User: What chemical problem does this site on Hyphomicrobium chemotaxis protein CheY pose for an antibody Fv?

Target: MKRCLIADKSEIIRTVARHYLEQAQVEVLEADSADAALALIRDKGTDAVILDWRLPGKTTIEILSALRFGDKAKRPLVIYATTENDPADLSRAFAAGANSYLMKPFDQSSFMESMANAGVAA

Starting Fv: VH: QVQLQQSGPRLVRPSQTLSLTCAISGDSTVFPFQQLSWIRQSPSRGLEWLGRTHMNEYGENKYAVSVESRITVNPDTSRNQFTLQLNSVTPEDTALYYCARTDNIFLKPRREFYWGQGTLVTVSS VL: QSALTQPASVSGSPGQSITISCTGTSSDIGGYGIYHWYQQHPDKAPKVLLYEVSKRASGVSSRFSGSKSGNTASLTISGLQAEDQADYHCQSSGSGGIRVFGGGTKLTVL

Modelled complex:
Amino acid sequence: MKRCLIADKSEIIRTVARHYLEQAQVEVLEADSADAALALIRDKGTDAVILDWRLPGKTTIEILSALRFGDKAKRPLVIYATTENDPADLSRAFAAGANSYLMKPFDQSSFMESMANAGVAA
Amino acid sequence: QVQLQQSGPRLVRPSQTLSLTCAISGDSTVFPFQQLSWIRQSPSRGLEWLGRTHMNEYGENKYAVSVESRITVNPDTSRNQFTLQLNSVTPEDTALYYCARTDNIFLKPRREFYWGQGTLVTVSS
Amino acid sequence: QSALTQPASVSGSPGQSITISCTGTSSDIGGYGIYHWYQQHPDKAPKVLLYEVSKRASGVSSRFSGSKSGNTASLTISGLQAEDQADYHCQSSGSGGIRVFGGGTKLTVL
């Protein structure tokens, strides 16, 4: 079973995303800050991270840089969750090591399309 | 209005590399949200998704397992185009090749989809 | 061999409703629950009709609708018209985020 971390300050977003992932039989971890997210990745490991663009505590670049210092074989797939109103921000996240993206707002089918594009196993 | 125009050779010899280009016109903006795909069609196998990239230099590519050892799809953001390279072709690679673009911009009520005109590539001695 | 099964052909008369099925044959295919439908007229590129199960692409008539149940997606065409005579392809996702097409369905309008 794959494990996915949902790193987002919004409890509502985490609850909805958890529901979609659990229906796809994906184990879910949650964090509401950058430090909590990095700690969970370090201590428990995860196959993928849905990283919100405004996660409190660190910039996207700082979070992605911290992930690069880990063992490459254990480095999670990063799905950058954002709105479409800043294409330059998305480009910077990809340059820093994001692997895929999730557009907000989402419904179940658009969420799962983004998971499929990223290659998160169902 | 967005148009995808394909170019490349129509006859390729076995063991050579098949190279096709898909040029995008009708908008001036390069977005990292665009998915850029190659699909081929033959009578024996129908439609076959080959792989995709994004219009940026950092996104990860995905390829069909059947061709992943031989295929490369690359964007060229400066020319607003993307390419297919398929190495070591055999007659089984003879097909009608399409490029396609999917816009993932959610603010519109519906997503937009664009397809090239198709290029019939024959692999023969 | 496609991991998505469609009937090879279907037929209907003008004004009828018809349904084309698309069933995943492996637990690895369709696990995301996402299906797309394409219409293809002779000598033309495929055109997206429905994406993400039931969402219509721009310019697609409300006569085209989609649904799913379990591992089977359905395309329904109501009020069948002569110009609906075409090939119809479904697409879903497999493990690792690859895409898979069904074998296609030829619709004949009688």
């Amino acid at each position: 079973m794959k494990r996915c971390l949902i790193a987002d300050k919004s409890e509502i977003i985490r609850t909805v995303a958890r529901h979609y992932l659990e229906q796809a039989q994906v184990e879910v971890l949650e964090a509401d800050s950058a430090d909590a997210a990095l700690a969970l990745i370090r201590d428990k490991g995860t196959d993928a991270v849905i990283l919100d663009w405004r996660l409190p505590g660190k910039t996207t670049i700082e979070i992605l840089s911290a992930l690069r210092f880990g063992d490459k074989a254990k480095r999670p797939l990063v799905i950058y969750a954002t709105t479409e109103n800043d294409p330059a921000d998305l480009s910077r996240a990809f340059a820093a090591g994001a692997n895929s993206y999730l557009m907000k707002p989402f419904d179940q089918s658009s969420f799962m399309e983004s998971m499929a594009n990223a290659g998160v196993a169902a | 209005q967005v148009q995808l125009q394909q170019s490349g050779p129509r006859l390729v010899r076995p063991s050579q590399t098949l190279s096709l280009t898909c040029a995008i016109s009708g908008d001036s903006t390069v977005f990292p949200f665009q998915q850029l795909s190659w699909i081929r069609q033959s009578p024996s196998r129908g439609l076959e998704w080959l792989g995709r990239t994004h219009m940026n230099e950092y996104g990860e590519n995905k390829y069909a397992v059947s061709v992943e050892s031989r295929i490369t799809v690359n964007p060229d953001t400066s020319r607003n185009q993307f390419t297919l390279q398929l190495n070591s072709v055999t007659p089984e690679d003879t097909a009608l090749y399409y490029c396609a673009r999917t816009d993932n911009i959610f603010l519109k009520p519906r997503r937009e989809f664009y397809w090239g005109q198709g290029t019939l590539v024959t692999v023969s001695s | 061999q496609s991991a998505l099964t469609q009937p090879a052909s279907v037929s209907g008369s003008p004004g009828q409703s018809i349904t084309i099925s698309c069933t995943g044959t492996s637990s690895d295919i369709g696990g995301y629950g996402i299906y797309h439908w394409y219409q293809q007229h002779p000598d033309k590129a495929p055109k997206v009709l429905l994406y993400e199960v039931s969402k219509r692409a721009s310019g697609v008539s409300s006569r085209f609708s989609g649904s799913k149940s379990g591992n089977t997606a359905s395309l329904t065409i109501s009020g069948l018209q002569a110009e609906d005579q075409a090939d119809y392809h479904c697409q879903s996702s497999g493990s690792g985020g690859i895409r898979v097409f069904g074998g296609g369905t030829k619709l004949t309008v009688l």

Model: The largely helical surface mixes hydrophobic side chains with acidic and polar ones, so a binder must cover greasy patches without burying unpaired charges. Every structure and effect here is predicted; nothing comes from measurement. Binder residues carry HC (heavy chain) or LC (light chain), and all others are CheY's. Numbering is sequential along each chain.

User: Would HC p.Pro32Val, p.Tyr58Val and p.Gly59Trp hurt binding?

Model: Yes, they are predicted to hurt badly. In the starting design, HC Pro32 in CDR-H1 rests on Leu90, and HC Tyr58 in CDR-H2 covers Phe94 and Ala95, while HC Gly59 has no lasting contact. The variant has no reliable pose, so lost aromatic packing is only a possible cause.

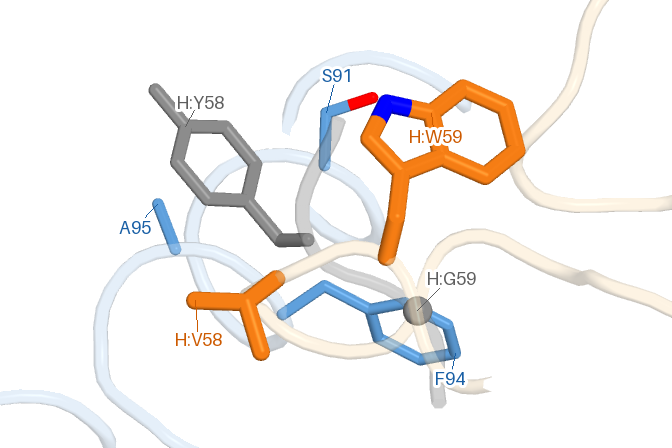
HC p.Tyr58Val and p.Gly59Trp on the earlier pose near Phe94 and Ala95, with old side chains gray, new ones orange and target residues blue. These views use one predicted model apiece and draw its polar contacts as dashes; a bond that most other predictions lack is treated as absent in the text.

User: Do LC p.Tyr32Phe, p.Ile34Leu and p.Ser93Thr give CheY a stronger partner?

Model: No, a much weaker one is predicted. In CDR-L1, LC Tyr32 lies against Met115, Ala116, Val120 and Ala122 and hydrogen-bonds to the Val120 backbone, while LC Ile34 meets Met112 and Glu113. LC Ser93 grazes Ala116. The substitutions are conservative, yet no dependable pose emerges to explain the loss.

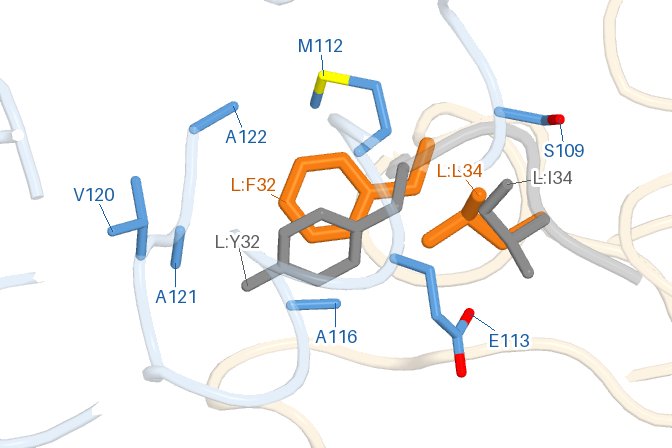
LC p.Tyr32Phe and p.Ile34Leu with Met112, Glu113 and Val120.

User: How do HC p.Phe31Val, p.Phe33Asn and p.Tyr58Met look for binding?

Model: Poor; modelled binding deteriorates sharply. HC Phe31 normally covers Pro87, HC Phe33 covers Leu90 and Tyr101, and HC Tyr58 covers Phe94 and Ala95. Removing these rings together plausibly strips hydrophobic packing, though the new contacts are uncertain.

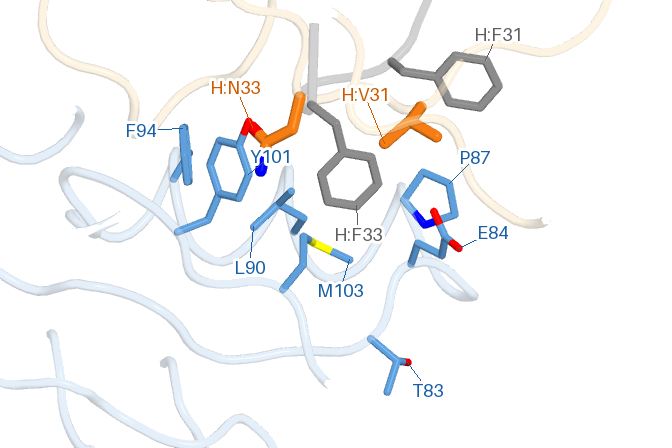
HC p.Phe33Asn and p.Phe31Val on the earlier pose near Pro87, Leu90 and Tyr101.

User: Do HC p.Pro32Ala, HC p.Phe106Tyr and LC p.Tyr32Gly make a weaker binder?

Model: Yes, far weaker in the prediction, with no settled placement. HC Pro32 starts against Leu90, while HC Phe106 in CDR-H3 only brushes Glu84 and Met103. Glycine deletes the LC Tyr32 ring beside Met115 and Ala116, a plausible cost that this combination cannot isolate.

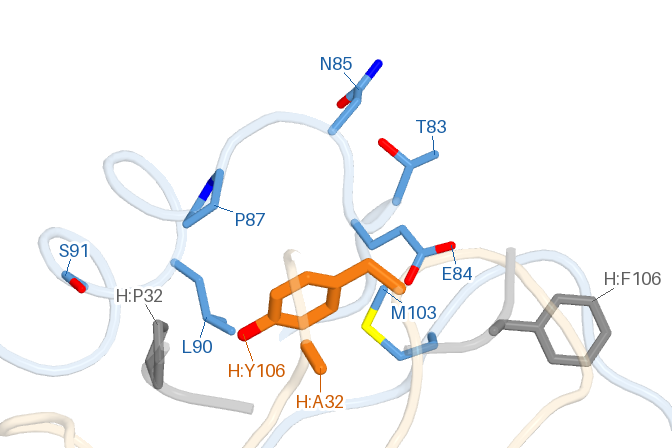
HC p.Phe106Tyr and p.Pro32Ala on the earlier pose near Glu84, Leu90 and Met103.

User: Would HC p.Phe106Ala, LC p.Glu52Lys and LC p.Gly96Asn hurt?

Model: Yes, a large loss is expected. LC Glu52 in CDR-L2 sits near acidic Asp107 and Glu113, where lysine seems attractive, but it also packs against Ser109 and Ser110. HC Phe106 and LC Gly96 make only glancing contacts. Without a trustworthy pose, the cause stays open.

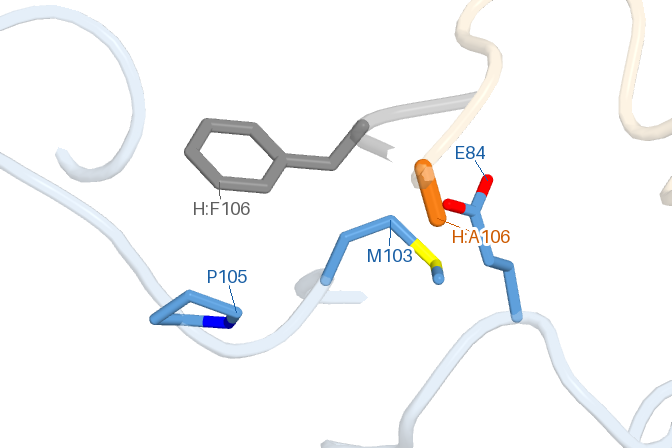
HC p.Phe106Ala on the earlier pose near Glu84, Met103 and Pro105.

User: Do HC p.Asn104Lys and LC p.Gly31Met give CheY a stronger partner?

Model: Yes, a stronger one is predicted, and it becomes the current lead. HC Asn104 in CDR-H3 touches and hydrogen-bonds to Tyr101; lysine instead lies against Met103. LC Met31 packs against Ala122, which glycine hardly reaches. Longer side chains may add nonpolar contact, but neither earns separate credit.

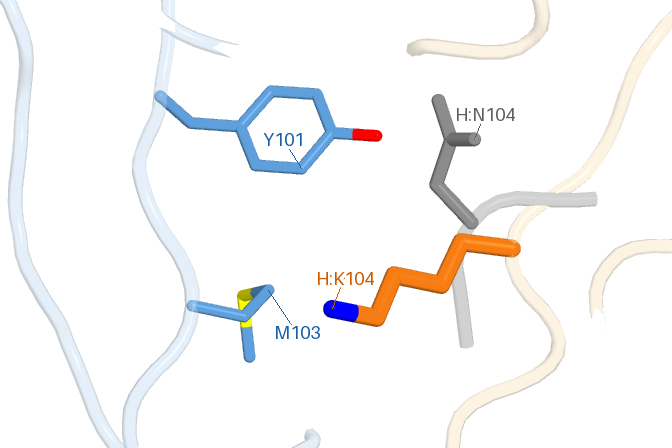
HC p.Asn104Lys with Tyr101 and Met103.

User: How do HC p.Arg111Lys, LC p.Met31Glu and LC p.Arg99Asn look?

Model: Poor; computed binding falls far below the current lead's. There, HC Arg111 and LC Arg99, in the CDR3 loops, both form salt bridges with Glu113. Asparagine removes a positive charge, and glutamate puts a negative one beside Ala122. Either could matter, but the pose is unresolved.

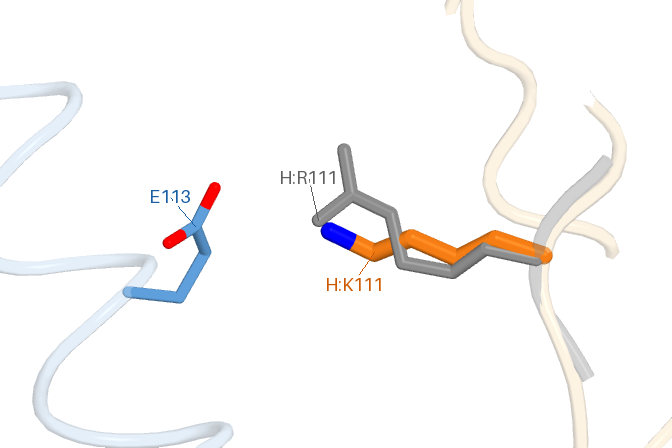
HC p.Arg111Lys on the earlier pose near Glu113.

User: Do HC p.Lys104Ile, LC p.Tyr32Met and LC p.Arg99Tyr weaken the binder?

Model: Yes, predicted binding is much weaker. HC Lys104 contacts Met103 in the current lead. Methionine lacks the LC Tyr32 ring and hydroxyl, and tyrosine cannot reproduce the LC Arg99 salt bridge to Glu113. Where the replacements settle is unclear.

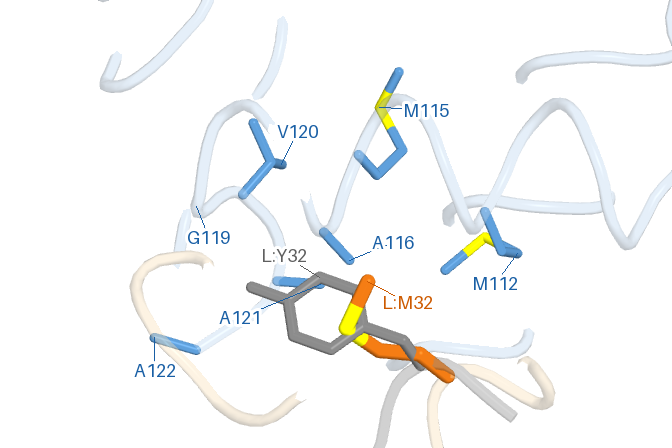
LC p.Tyr32Met on the earlier pose near Met112, Met115 and Val120.

User: Would HC p.Phe31Tyr, LC p.Lys55Tyr and LC p.Arg99Met hurt?

Model: Yes, severely, by prediction. HC Phe31 gains a hydroxyl near nonpolar Pro87 and Leu90, while LC Lys55 and LC Arg99 lose the charges that pair with Asp107 and Glu113. Lost salt bridges are a reasonable inference, with no firm pose to confirm it.

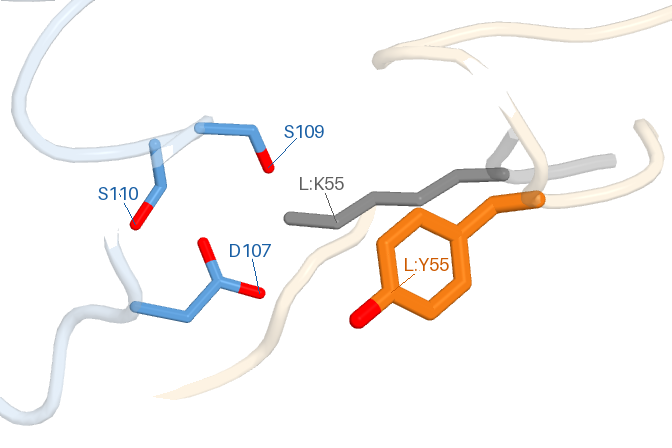
LC p.Lys55Tyr on the earlier pose near Asp107, Ser109 and Ser110.

User: Do HC p.Phe106Arg, LC p.Tyr32Phe and LC p.Gly96Ser make a stronger partner?

Model: No, a far weaker one is expected. In the current lead, HC Phe106 meets Asn85, LC Tyr32 bonds to the Val120 backbone, and LC Gly96 skims Gly119. The variant cannot be placed reliably, so contacts identify no culprit.

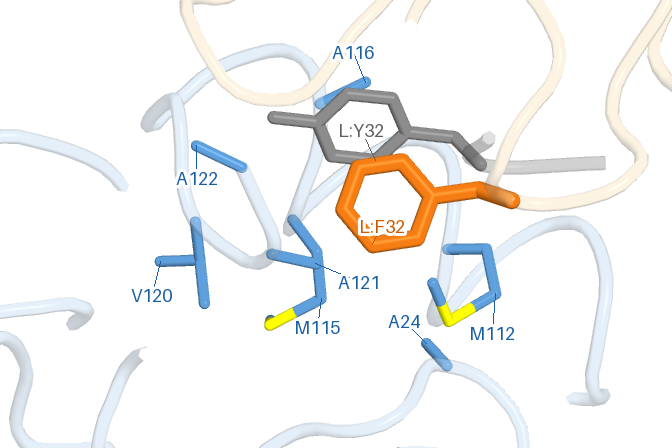
LC p.Tyr32Phe on the earlier pose near Met115, Ala116 and Val120.

User: How do HC p.Phe33Tyr, HC p.Lys104Asn and LC p.Tyr32Phe look?

Model: Promising: predicted binding improves, making this the current lead. HC Tyr33 keeps the packing against Leu90, Phe94 and Tyr101, while the restored HC Asn104 gives up Met103. LC Phe32 loses the Val120 hydrogen bond but keeps its hydrophobic neighbours, suggesting the hydroxyl is dispensable here.

Elsewhere, LC Ser95 and LC Gly96 gain hydrogen bonds to the Ala122 and Val120 backbones, and LC Met31 reaches Val120. These gains may outweigh HC Tyr58 leaving Phe94 and Ala95.

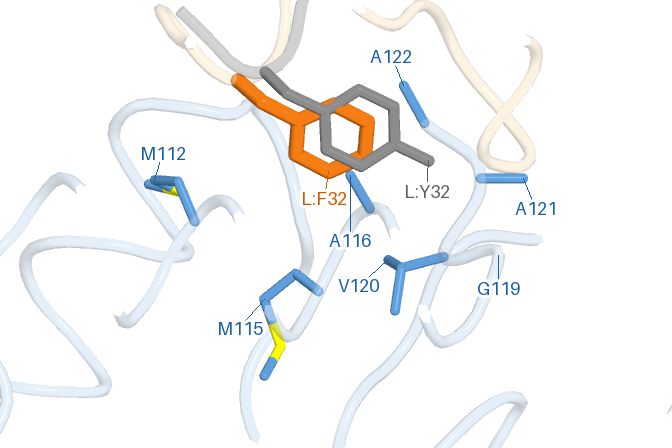
LC p.Tyr32Phe with Met112, Met115, Ala116 and Val120.

User: Do HC p.Pro32Val, HC p.Gln35Leu and LC p.Met31Gly make a weaker binder?

Model: Not weaker; predicted to be stronger, in fact, and this becomes the current lead. HC Val32 retains proline's contacts with Ser91 and Phe94. HC Leu35 still touches Asn117, without glutamine's hydrogen bonds. LC Gly31 abandons the packing along Val120 to Ala122.

Those changes alone don't explain the gain. A shifted fit might: HC His54 now bonds to the Asn117 backbone, HC Asp103 bonds to Tyr101, and HC Tyr58 meets Ala96, although HC Tyr33 leaves Leu90 and LC Phe32 leaves Val120.

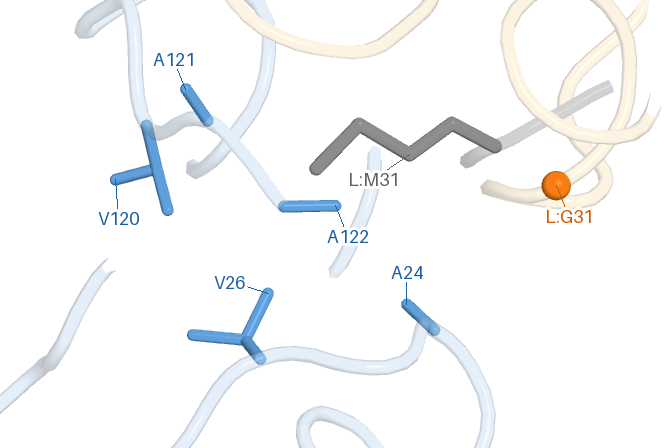
LC p.Met31Gly with Ala24, Val120 and Ala122.

User: Would HC p.Tyr58Phe, HC p.Glu60Gly and LC p.Phe32Tyr hurt?

Model: Yes, they are predicted to hurt greatly. The ring at HC 58 moves from Arg68 and Ala96 to Phe94 and Ala95, and HC Gly60 loses glutamate's contact with Leu77. LC Tyr32 regains the Val120 hydrogen bond, but the new HC His54 and HC Asp103 bonds disappear, perhaps costing more.

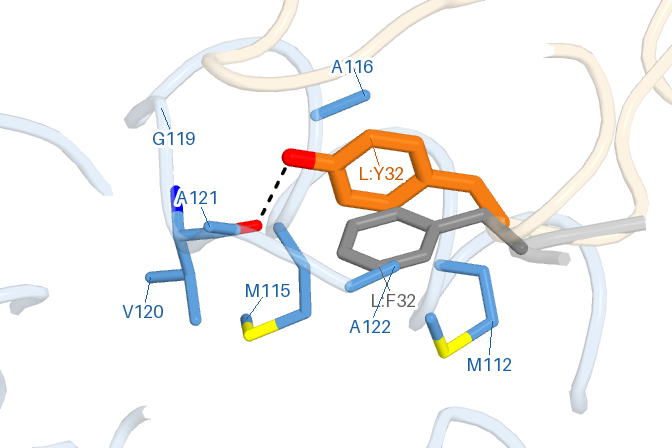
LC p.Phe32Tyr with Met115, Val120 and Ala122.

User: Do HC p.Arg52Ser, p.Tyr58Ile and p.Arg110Ser give CheY a stronger partner?

Model: No, a much weaker one, as modelled. HC Ser52 loses arginine's bond to the Asn117 backbone. HC Ile58 meets Phe94 instead of Arg68, Ala96, Gly97 and Asn99, and HC Ser110 loses a faint Met103 contact. HC Leu35 and HC His54 also release Asn117, suggesting a loosened grip there.

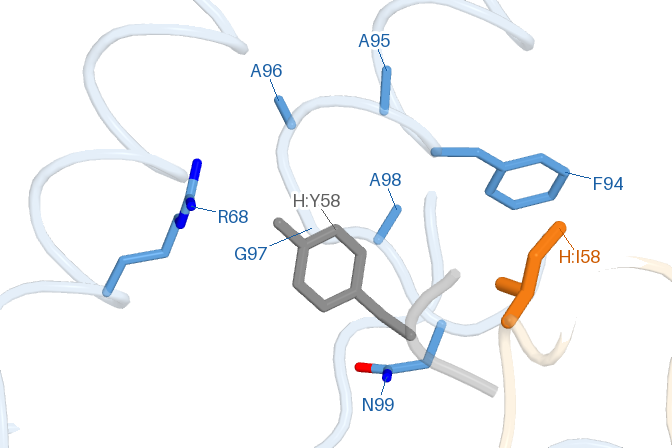
HC p.Tyr58Ile with Arg68, Phe94, Ala96 and Asn99.

User: Which design is best overall?

Model: The current lead, predicted to bind far better than the start. It carries HC p.Pro32Val, HC p.Phe33Tyr, HC p.Gln35Leu and LC p.Tyr32Phe; HC 104 and LC 31 have reverted. HC p.Pro32Val and LC p.Tyr32Phe also occur in losing variants, so a poor combination need not condemn each member.

Its sequence: VH: QVQLQQSGPRLVRPSQTLSLTCAISGDSTVFVYQLLSWIRQSPSRGLEWLGRTHMNEYGENKYAVSVESRITVNPDTSRNQFTLQLNSVTPEDTALYYCARTDNIFLKPRREFYWGQGTLVTVSS VL: QSALTQPASVSGSPGQSITISCTGTSSDIGGFGIYHWYQQHPDKAPKVLLYEVSKRASGVSSRFSGSKSGNTASLTISGLQAEDQADYHCQSSGSGGIRVFGGGTKLTVL

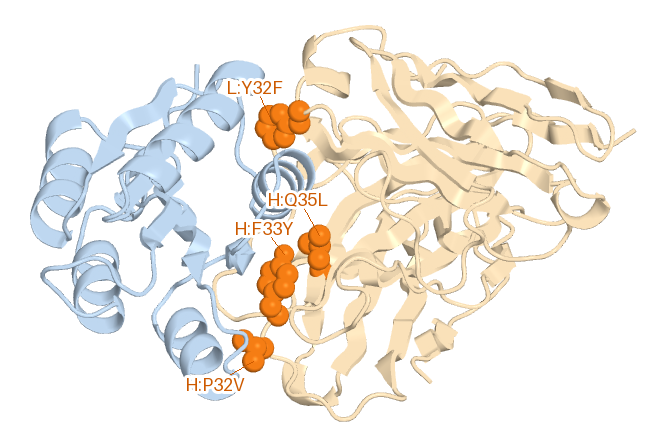
The final complex, with CheY pale blue, the binder pale orange and side chains differing from the start as orange spheres.

User: What does this target want from a binder?

Model: The predictions favor aromatic rings at HC 33 against Phe94 and Tyr101, and at LC 32 against Met112, Met115 and Ala116, supported by aliphatic HC Val32 and LC Ile34. They favor cations facing the acids, LC Lys55 at Asp107 and LC Arg99 at Glu113. They also favor hydrogen bonds around Asn117 from HC Arg52, HC His54 and HC Asp103, with tyrosine kept at HC 58.

They disfavor combinations that strip these rings, neutralize those cations or loosen the Asn117 network, although no variant isolates a single substitution.